The target was the terminase small subunit, a protein that helps viruses package their DNA, and the sequence used may represent just one domain. The site lay across helices and an adjoining loop, mixing acidic with hydrophobic side chains, and included the C-terminal tail.

Target sequence: MNDVQGWVEAEHIQSEPVTGRMRAHVLEAIEAADHLEITDDAAVELALQLAEIIDNARDSGDPAAFEKTSFGPMPTLHKVLTSLGLNPEGRQKLNLDSGEDNDEW

Starting minibinder sequence: NIIEELKERIRTVIRMLEQMLEEVREEAREIIREGRAARESIEEIMRRRRIKRALRRMIRILKRLIRALA

The predicted pose of the binder on its target:
């Protein structure tokens, strides 16, 4: 490796920096979103719970448990994120990028 | 003029609220950046969400008030 500046950090990244990370990604999306209303709270909680289920299965050390999340929790989480406008598909369907800023207050 | 002075005071409050909103957002980004998202409970997340929603509502109300004074 002729690129010396980054490989020291790369060695640590493969270890566990992403353990329990589906929930962190969902949290990041929720925190960045400004369009969610109080009536979305149930779906937001569902998305967080689904992500936690997926993370717990991954962290259990049981590959069969994690594999099972592909048959329910993972597809359901994708649908919830899409319906909330928290992924690119969802944002496009909800037309969230077409908002206009008004300089006048 | 008195109306323009009132509008400017309201704009100052709006800027303060917008700063508070950004501070809440930055706290969440810090939690994520430090890898502590798994330690934050769903209740804490939902509480922060309610705070952000309240701040946005107050800002919206004040912006409408400025327009009504025009």
């Amino acid at each position: 490796m002729n690129d010396v500046q980054g490989w020291v950090e790369a060695e640590h990244i493969q270890s566990e920096p992403v353990t329990g990370r589906m929930r962190a990604h969902v949290l990041e999306a929720i925190e960045a979103a400004d369009h969610l209303e109080i009536t979305d709270d149930a779906a937001v909680e569902l998305a967080l719970q689904l992500a936690e289920i997926i993370d717990n299965a991954r962290d259990s050390g049981d590959p069969a448990a994690f594999e099972k999340t592909s048959f329910g929790p993972m597809p359901t989480l994708h649908k919830v994120l899409t319906s909330l406008g928290l992924n690119p598909e969802g944002r496009q369907k909800l037309n969230l990028d077409s908002g206009e800023d008004n300089d006048e207050w | 003029n008195i109306i323009e002075e009132l509008k400017e005071r309201i704009r100052t409050v709006i800027r303060m609220l917008e700063q508070m909103l950004e501070e809440v957002r930055e706290e969440a980004r810090e939690i994520i950046r430090e890898g502590r998202a798994a330690r934050e409970s769903i209740e804490e997340i939902m509480r922060r969400r309610r705070i952000k929603r309240a701040l946005r509502r107050m800002i919206r109300i004040l912006k409408r008030l400025i327009r009504a004074l025009a």

All structures and binding effects were predicted by computer rather than measured. The 70-residue binder, two helices joined by a loop, began without a reliable pose on the target. Each mutant carried two binder substitutions, so their effects could rarely be separated, and was compared with the baseline, the best design up to that point.

For Lys52→Gln with Ile66→Glu, the predicted verdict was that binding held steady. On the second helix, Gln52 hydrogen-bonded to the target's Glu31, while Glu66 found no lasting partner. The new bond brought no evident advantage, and the starting design remained the baseline.

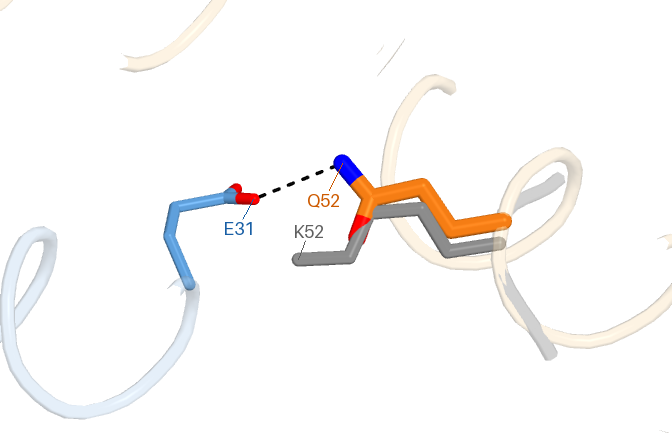
Lys52→Gln near target Glu31, with the old binder laid onto the new pose; close-ups show old side chains in gray, new ones in orange and target residues in blue. These views use one predicted model apiece and draw its polar contacts as dashes; some don't hold up in repeat predictions, and the text doesn't count them.

The Arg53→Ile, Arg67→Lys mutant was predicted to bind better. Ile53, on the second helix, packed against the target's Glu37 and Ile38, whereas Lys67 only grazed the tail. A compact hydrophobic side chain plausibly suited Ile38 and the carbon stem of Glu37. This mutant became the baseline.

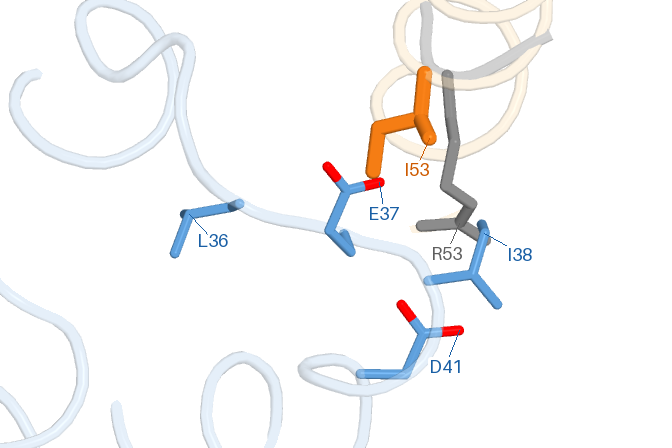
Arg53→Ile beside target Leu36, Glu37, Ile38 and Asp41.

With Arg11→Val and Arg49→Ile, the computed strength of binding persisted. Val11, on the first helix, rested against the target's Trp105 as arginine had. On the second helix, Arg49 had made a salt bridge to target Asp41, hydrogen-bonded to the Glu37 backbone and touched Val44; Ile49 instead met Ile30. Polar bonds seemed to have been traded evenly for hydrophobic contact, and the baseline stood.

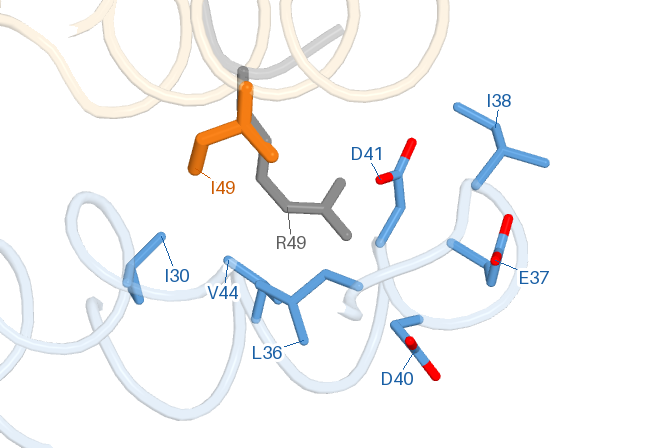
Arg49→Ile among target Ile30, Glu37, Asp41 and Val44.

The prediction for Arg11→Tyr with Arg39→Gln was that binding deteriorated. Arg11 had lain against the target's Trp105, and Arg39, in the binder's loop, had brushed target Arg23. The mutant had no dependable pose, so contacts could not explain the loss. It was discarded.

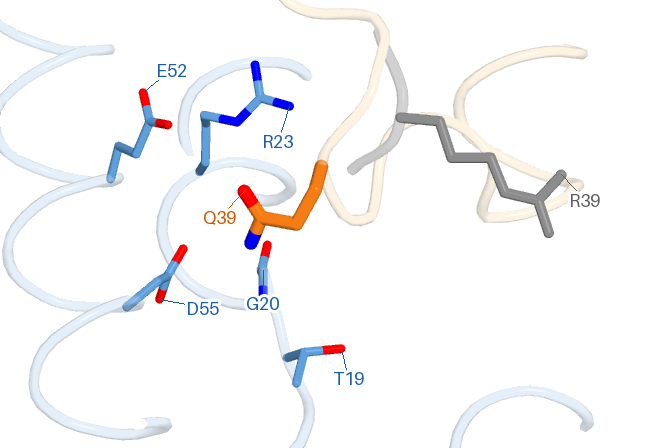
Arg39→Gln near target Arg23, Glu52 and Asp55, with the mutant laid onto the earlier pose.

The Ala38→Gly, Ile42→Leu mutant bound better in the model. In the loop, Gly38 lacked alanine's backbone hydrogen bond to target Arg23. Leu42, early in the second helix, kept contact with target Glu45 and Leu48 but not Gln49. These losses did not account for the gain, though glycine may have eased the turn. Both substitutions entered the baseline.

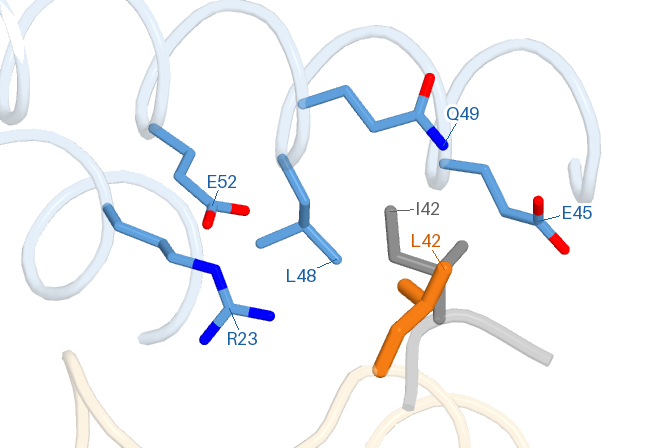
Ile42→Leu beside target Glu45, Leu48 and Gln49.

For Ile32→Val with Arg49→Leu, predicted binding strength stayed about level. Val32, on the first helix, preserved packing against target Glu28. Leu49 exchanged arginine's polar bonds for contact with target Ile30 and retained Val44, while the binder's Lys52 gained hydrogen bonds to the target backbone. The changes apparently balanced, and the baseline was unchanged.

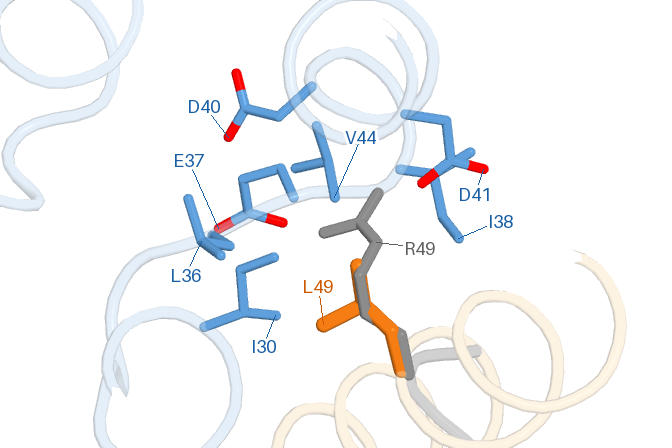
Arg49→Leu among target Ile30, Leu36, Asp41 and Val44.

The computed result for Ala28→Leu with Arg48→Ile was weaker binding. Leu28, on the first helix, still touched target Glu31, but Ile48, on the second, lost arginine's salt bridge to it and left the interface. The binder's Arg29 took over the bridge, yet its loop lost contacts with target Arg23 and Ala24. Either the missing charge or the added bulk could have unsettled the fit. Neither substitution was kept.

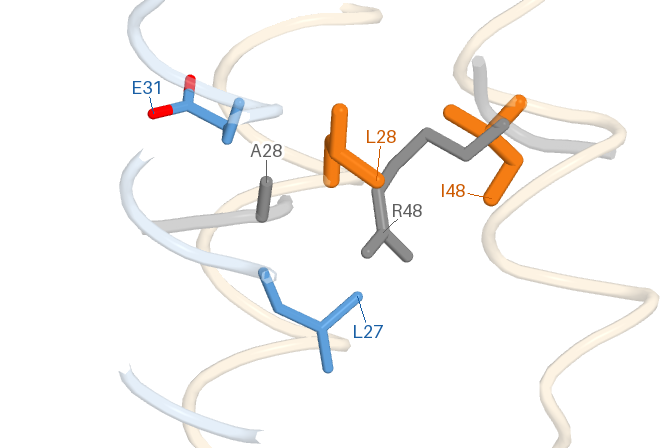
Ala28→Leu and Arg48→Ile near target Leu27 and Glu31.

The Arg49→Ser, Arg50→Gln mutant was expected to bind worse. Both arginines had formed salt bridges with target Asp41. Ser49 scarcely reached target Ile30, Gln50 offered Asp41 only a neutral hydrogen bond, and the pose shifted. Removing both charges without adding hydrophobic packing was the likely cost, and the mutant was set aside.

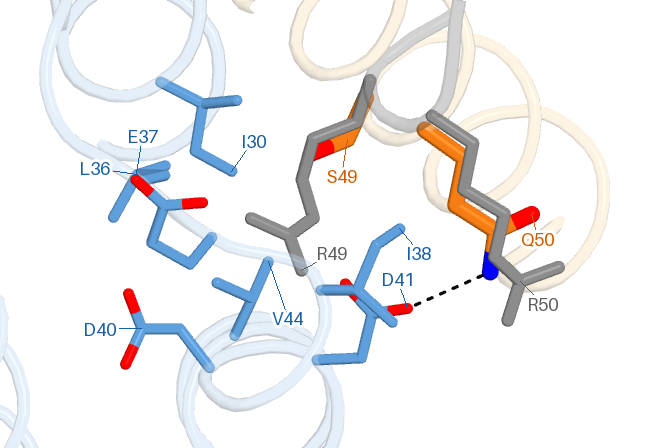
Arg49→Ser and Arg50→Gln around target Ile30, Ile38 and Asp41.

With Ser41→Pro and Arg49→Leu, predicted binding strength grew greatly. Pro41, like serine, merely skimmed target Arg23. Leu49 gave up arginine's polar bonds and nestled among target Ile30, Leu36 and Val44, a hydrophobic patch suited to leucine. Since the same leucine had brought no gain alongside Val32, its partner evidently mattered; proline may have stiffened the loop where it entered the second helix. This pair joined the baseline.

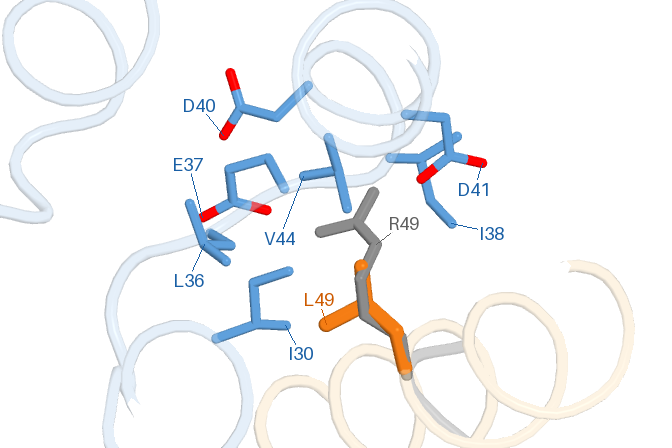
Arg49→Leu with target Ile30, Leu36, Asp41 and Val44.

For Glu40→Asp with Arg56→Phe, the model indicated that binding declined. In the loop, Asp40 kept the backbone hydrogen bond to target Arg23 and added contact with Leu27. On the second helix, Phe56 still touched target Asp34 but could not reproduce arginine's hydrogen bonds to the backbone of Asp34 and Leu36. The binder's Arg48 and Lys52 also lost their salt bridges to target Glu31. These polar losses probably dominated, and the baseline held.

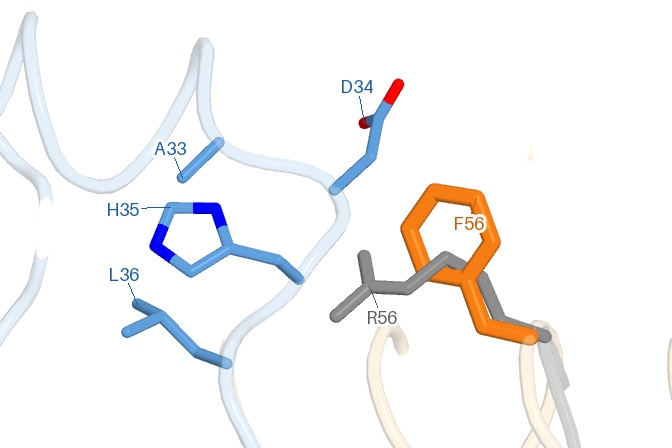
Arg56→Phe beside target Ala33, Asp34, His35 and Leu36.

The Asn1→Ser, Glu18→Met mutant was predicted to bind better. The binder's first residue stayed clear of the interface in both forms. On the first helix, Glu18 had hardly reached target Trp105, whereas Met18 packed against it. Flexible, nonpolar methionine suits an indole ring and was the likelier contributor, although binder Leu49 lost touch with target Ile30. The mutant became the baseline.

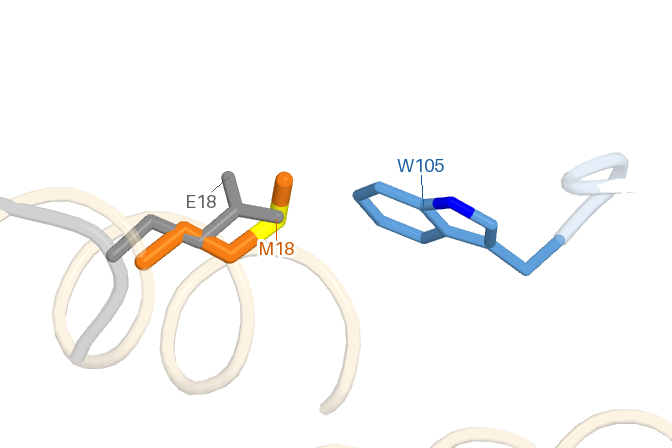
Glu18→Met beside target Trp105.

For Gly38→Met with Lys63→Phe, computed binding strength shrank sharply. Gly38 had by then recovered the backbone hydrogen bond to target Arg23, and Met38 lost it. Phe63, on the second helix, packed against target Trp105 as lysine had. A long side chain may have distorted a turn that accommodated glycine or alanine. Both substitutions were dropped.

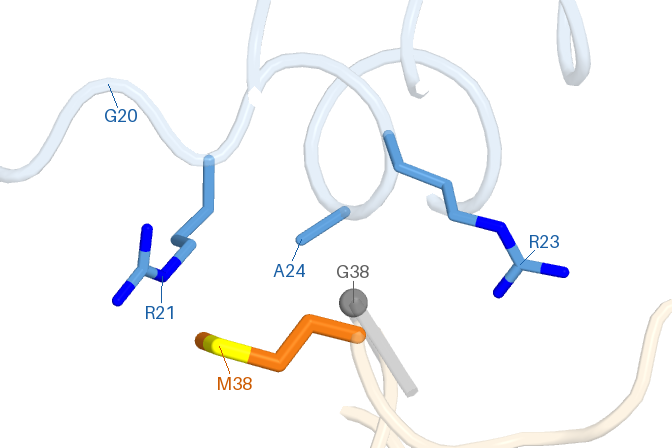
Gly38→Met near target Gly20, Arg21, Arg23 and Ala24.

The forecast for Arg48→Phe with Arg50→Asn was that binding deteriorated severely. Phe48 left target Glu31, and Asn50 reduced the salt bridge with target Asp41 to a hydrogen bond. The binder's Arg25 and Arg29 turned to Glu31, but Arg25 abandoned target Asp34 and Lys52 lost its own bridge. Rearranged charges apparently could not replace the originals, and the baseline remained.

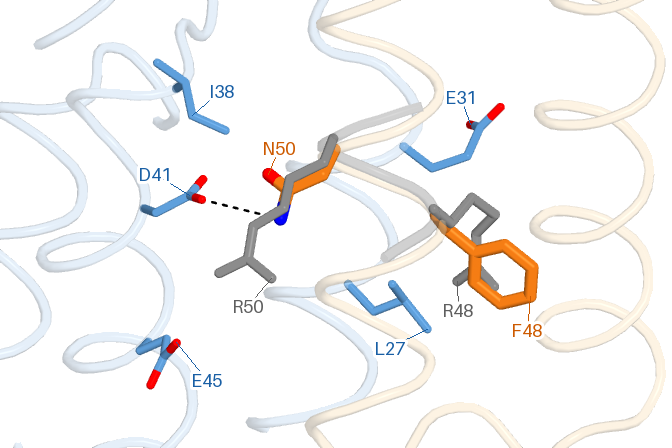
Arg48→Phe and Arg50→Asn near target Glu31, Ile38 and Asp41.

The Arg11→Lys, Arg39→Glu mutant bound worse in the prediction. Lys11 still packed against target Trp105 but lacked arginine's hydrogen bond to its backbone. Glu39, like Arg39, had only glancing contact with target Arg23. Because Val11 had been tolerated earlier, the reversed charge near an acidic target was a reasonable suspect. The mutant was not retained.

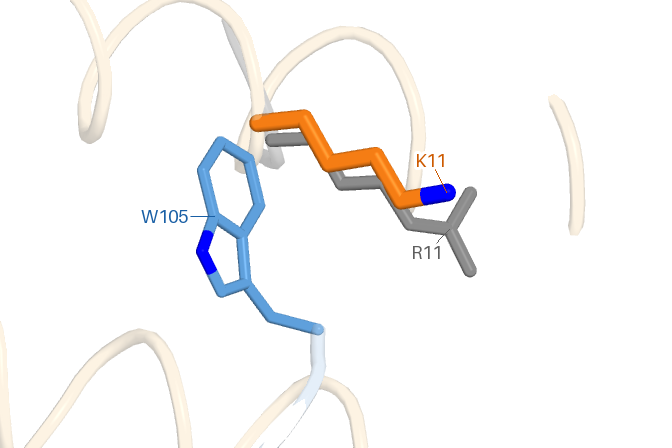
Arg11→Lys beside target Trp105.

With Met18→Phe and Leu49→Met, expected binding strength fell steeply. Phe18 maintained contact with target Trp105, while Met49 met Ile30 in place of Leu36 and Val44. The binder's loop gained a salt bridge from Arg39 to target Glu52 but lost its contact with Ala24 and a hydrogen bond to Arg23. This suggested that shape mattered as well as hydrophobicity. The baseline stood.

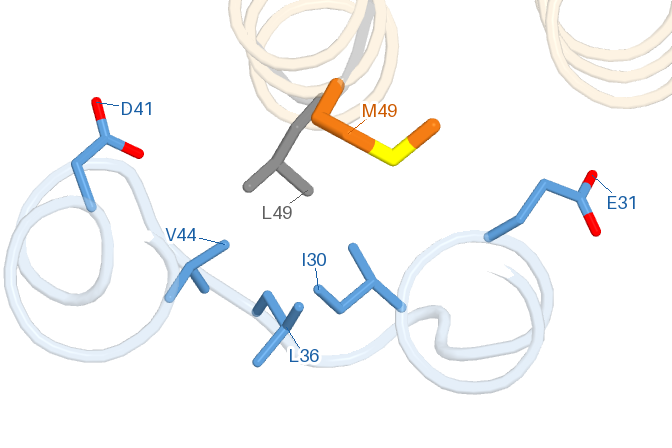
Leu49→Met among target Ile30, Leu36 and Val44.

For Arg39→Ile with Ile45→Leu, the computed outcome was much weaker binding. Ile45, on the second helix, had packed against target Leu27 and Leu48, while Arg39 lay at the edge of the interface. No reliable pose survived to show whether altered branching or lost charge was responsible, and the mutant was discarded.

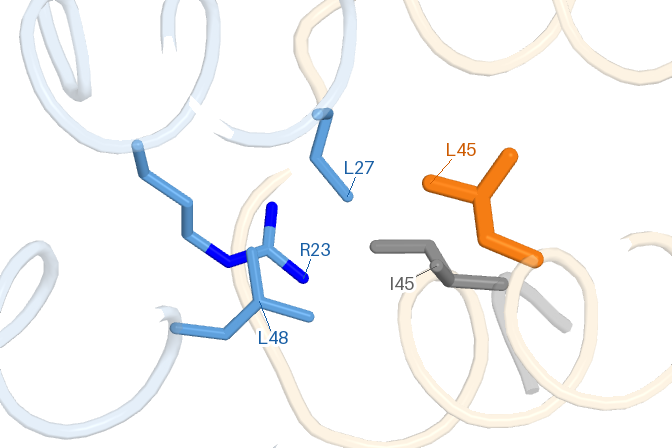
Ile45→Leu near target Arg23, Leu27 and Leu48.

The Ile14→Phe, Leu42→Val mutant was predicted to bind far worse. Phe14, on the first helix, kept contact with target Trp105, but the binder's Met18 lost it, perhaps crowded out by the ring. The shorter Val42 touched target Leu27 instead of Glu45 and Leu48, and binder Arg48 lost its bridge to target Glu31. Neither substitution was carried forward.

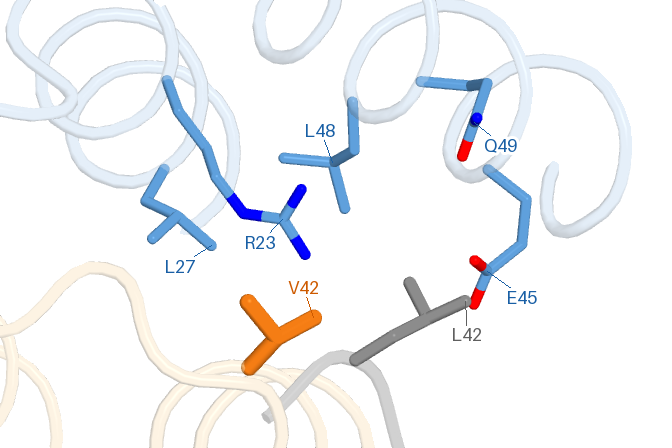
Leu42→Val among target Leu27, Glu45 and Leu48.

The best design was therefore the baseline carrying Asn1→Ser, Glu18→Met, Ala38→Gly, Ser41→Pro, Ile42→Leu, Arg49→Leu, Arg53→Ile and Arg67→Lys. It had a confidently modelled interface and was predicted to bind far better than the start.

Final sequence: SIIEELKERIRTVIRMLMQMLEEVREEAREIIREGRAGREPLEEIMRRLRIKIALRRMIRILKRLIKALA

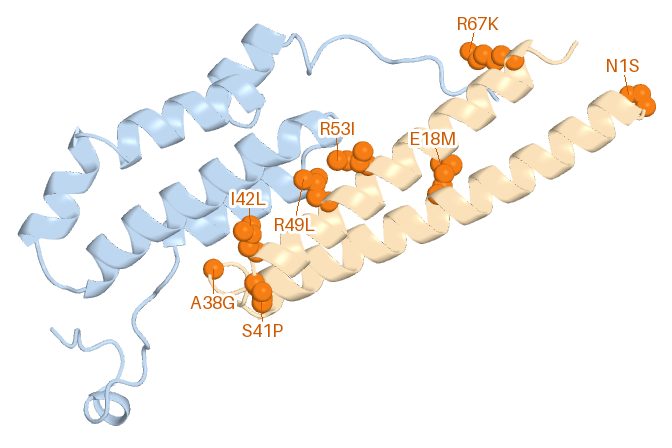
The final complex, with the target in pale blue, the binder in pale orange and side chains that differ from the start as orange spheres.

The predictions favored an aliphatic center on the binder's second helix. Leu42 and Ile45 covered target Leu48, Met46 and Leu49 met Val44, and Leu49 and Ile53 shared Leu36. Around this center, positive side chains answered the target's acids: Arg48 and Lys52 paired with Glu31, Arg50 with Asp41, Arg25 and Arg56 with Asp34, and Arg60 with Glu37.

The favored binder loop had Gly38 and Pro41, with the backbone of residues 38 and 40 hydrogen-bonding to target Arg23. The target's Trp105 was held by the binder's Arg11, Ile14, Met18 and Lys63, and no mutant that placed an aromatic ring at one of these positions was favored. Although substitutions were tested only in pairs, the predictions also argued against replacing the binder's Arg39, Arg48, Arg50 or Arg56, putting bulk at position 38, or reshaping Leu42, Ile45 and Leu49.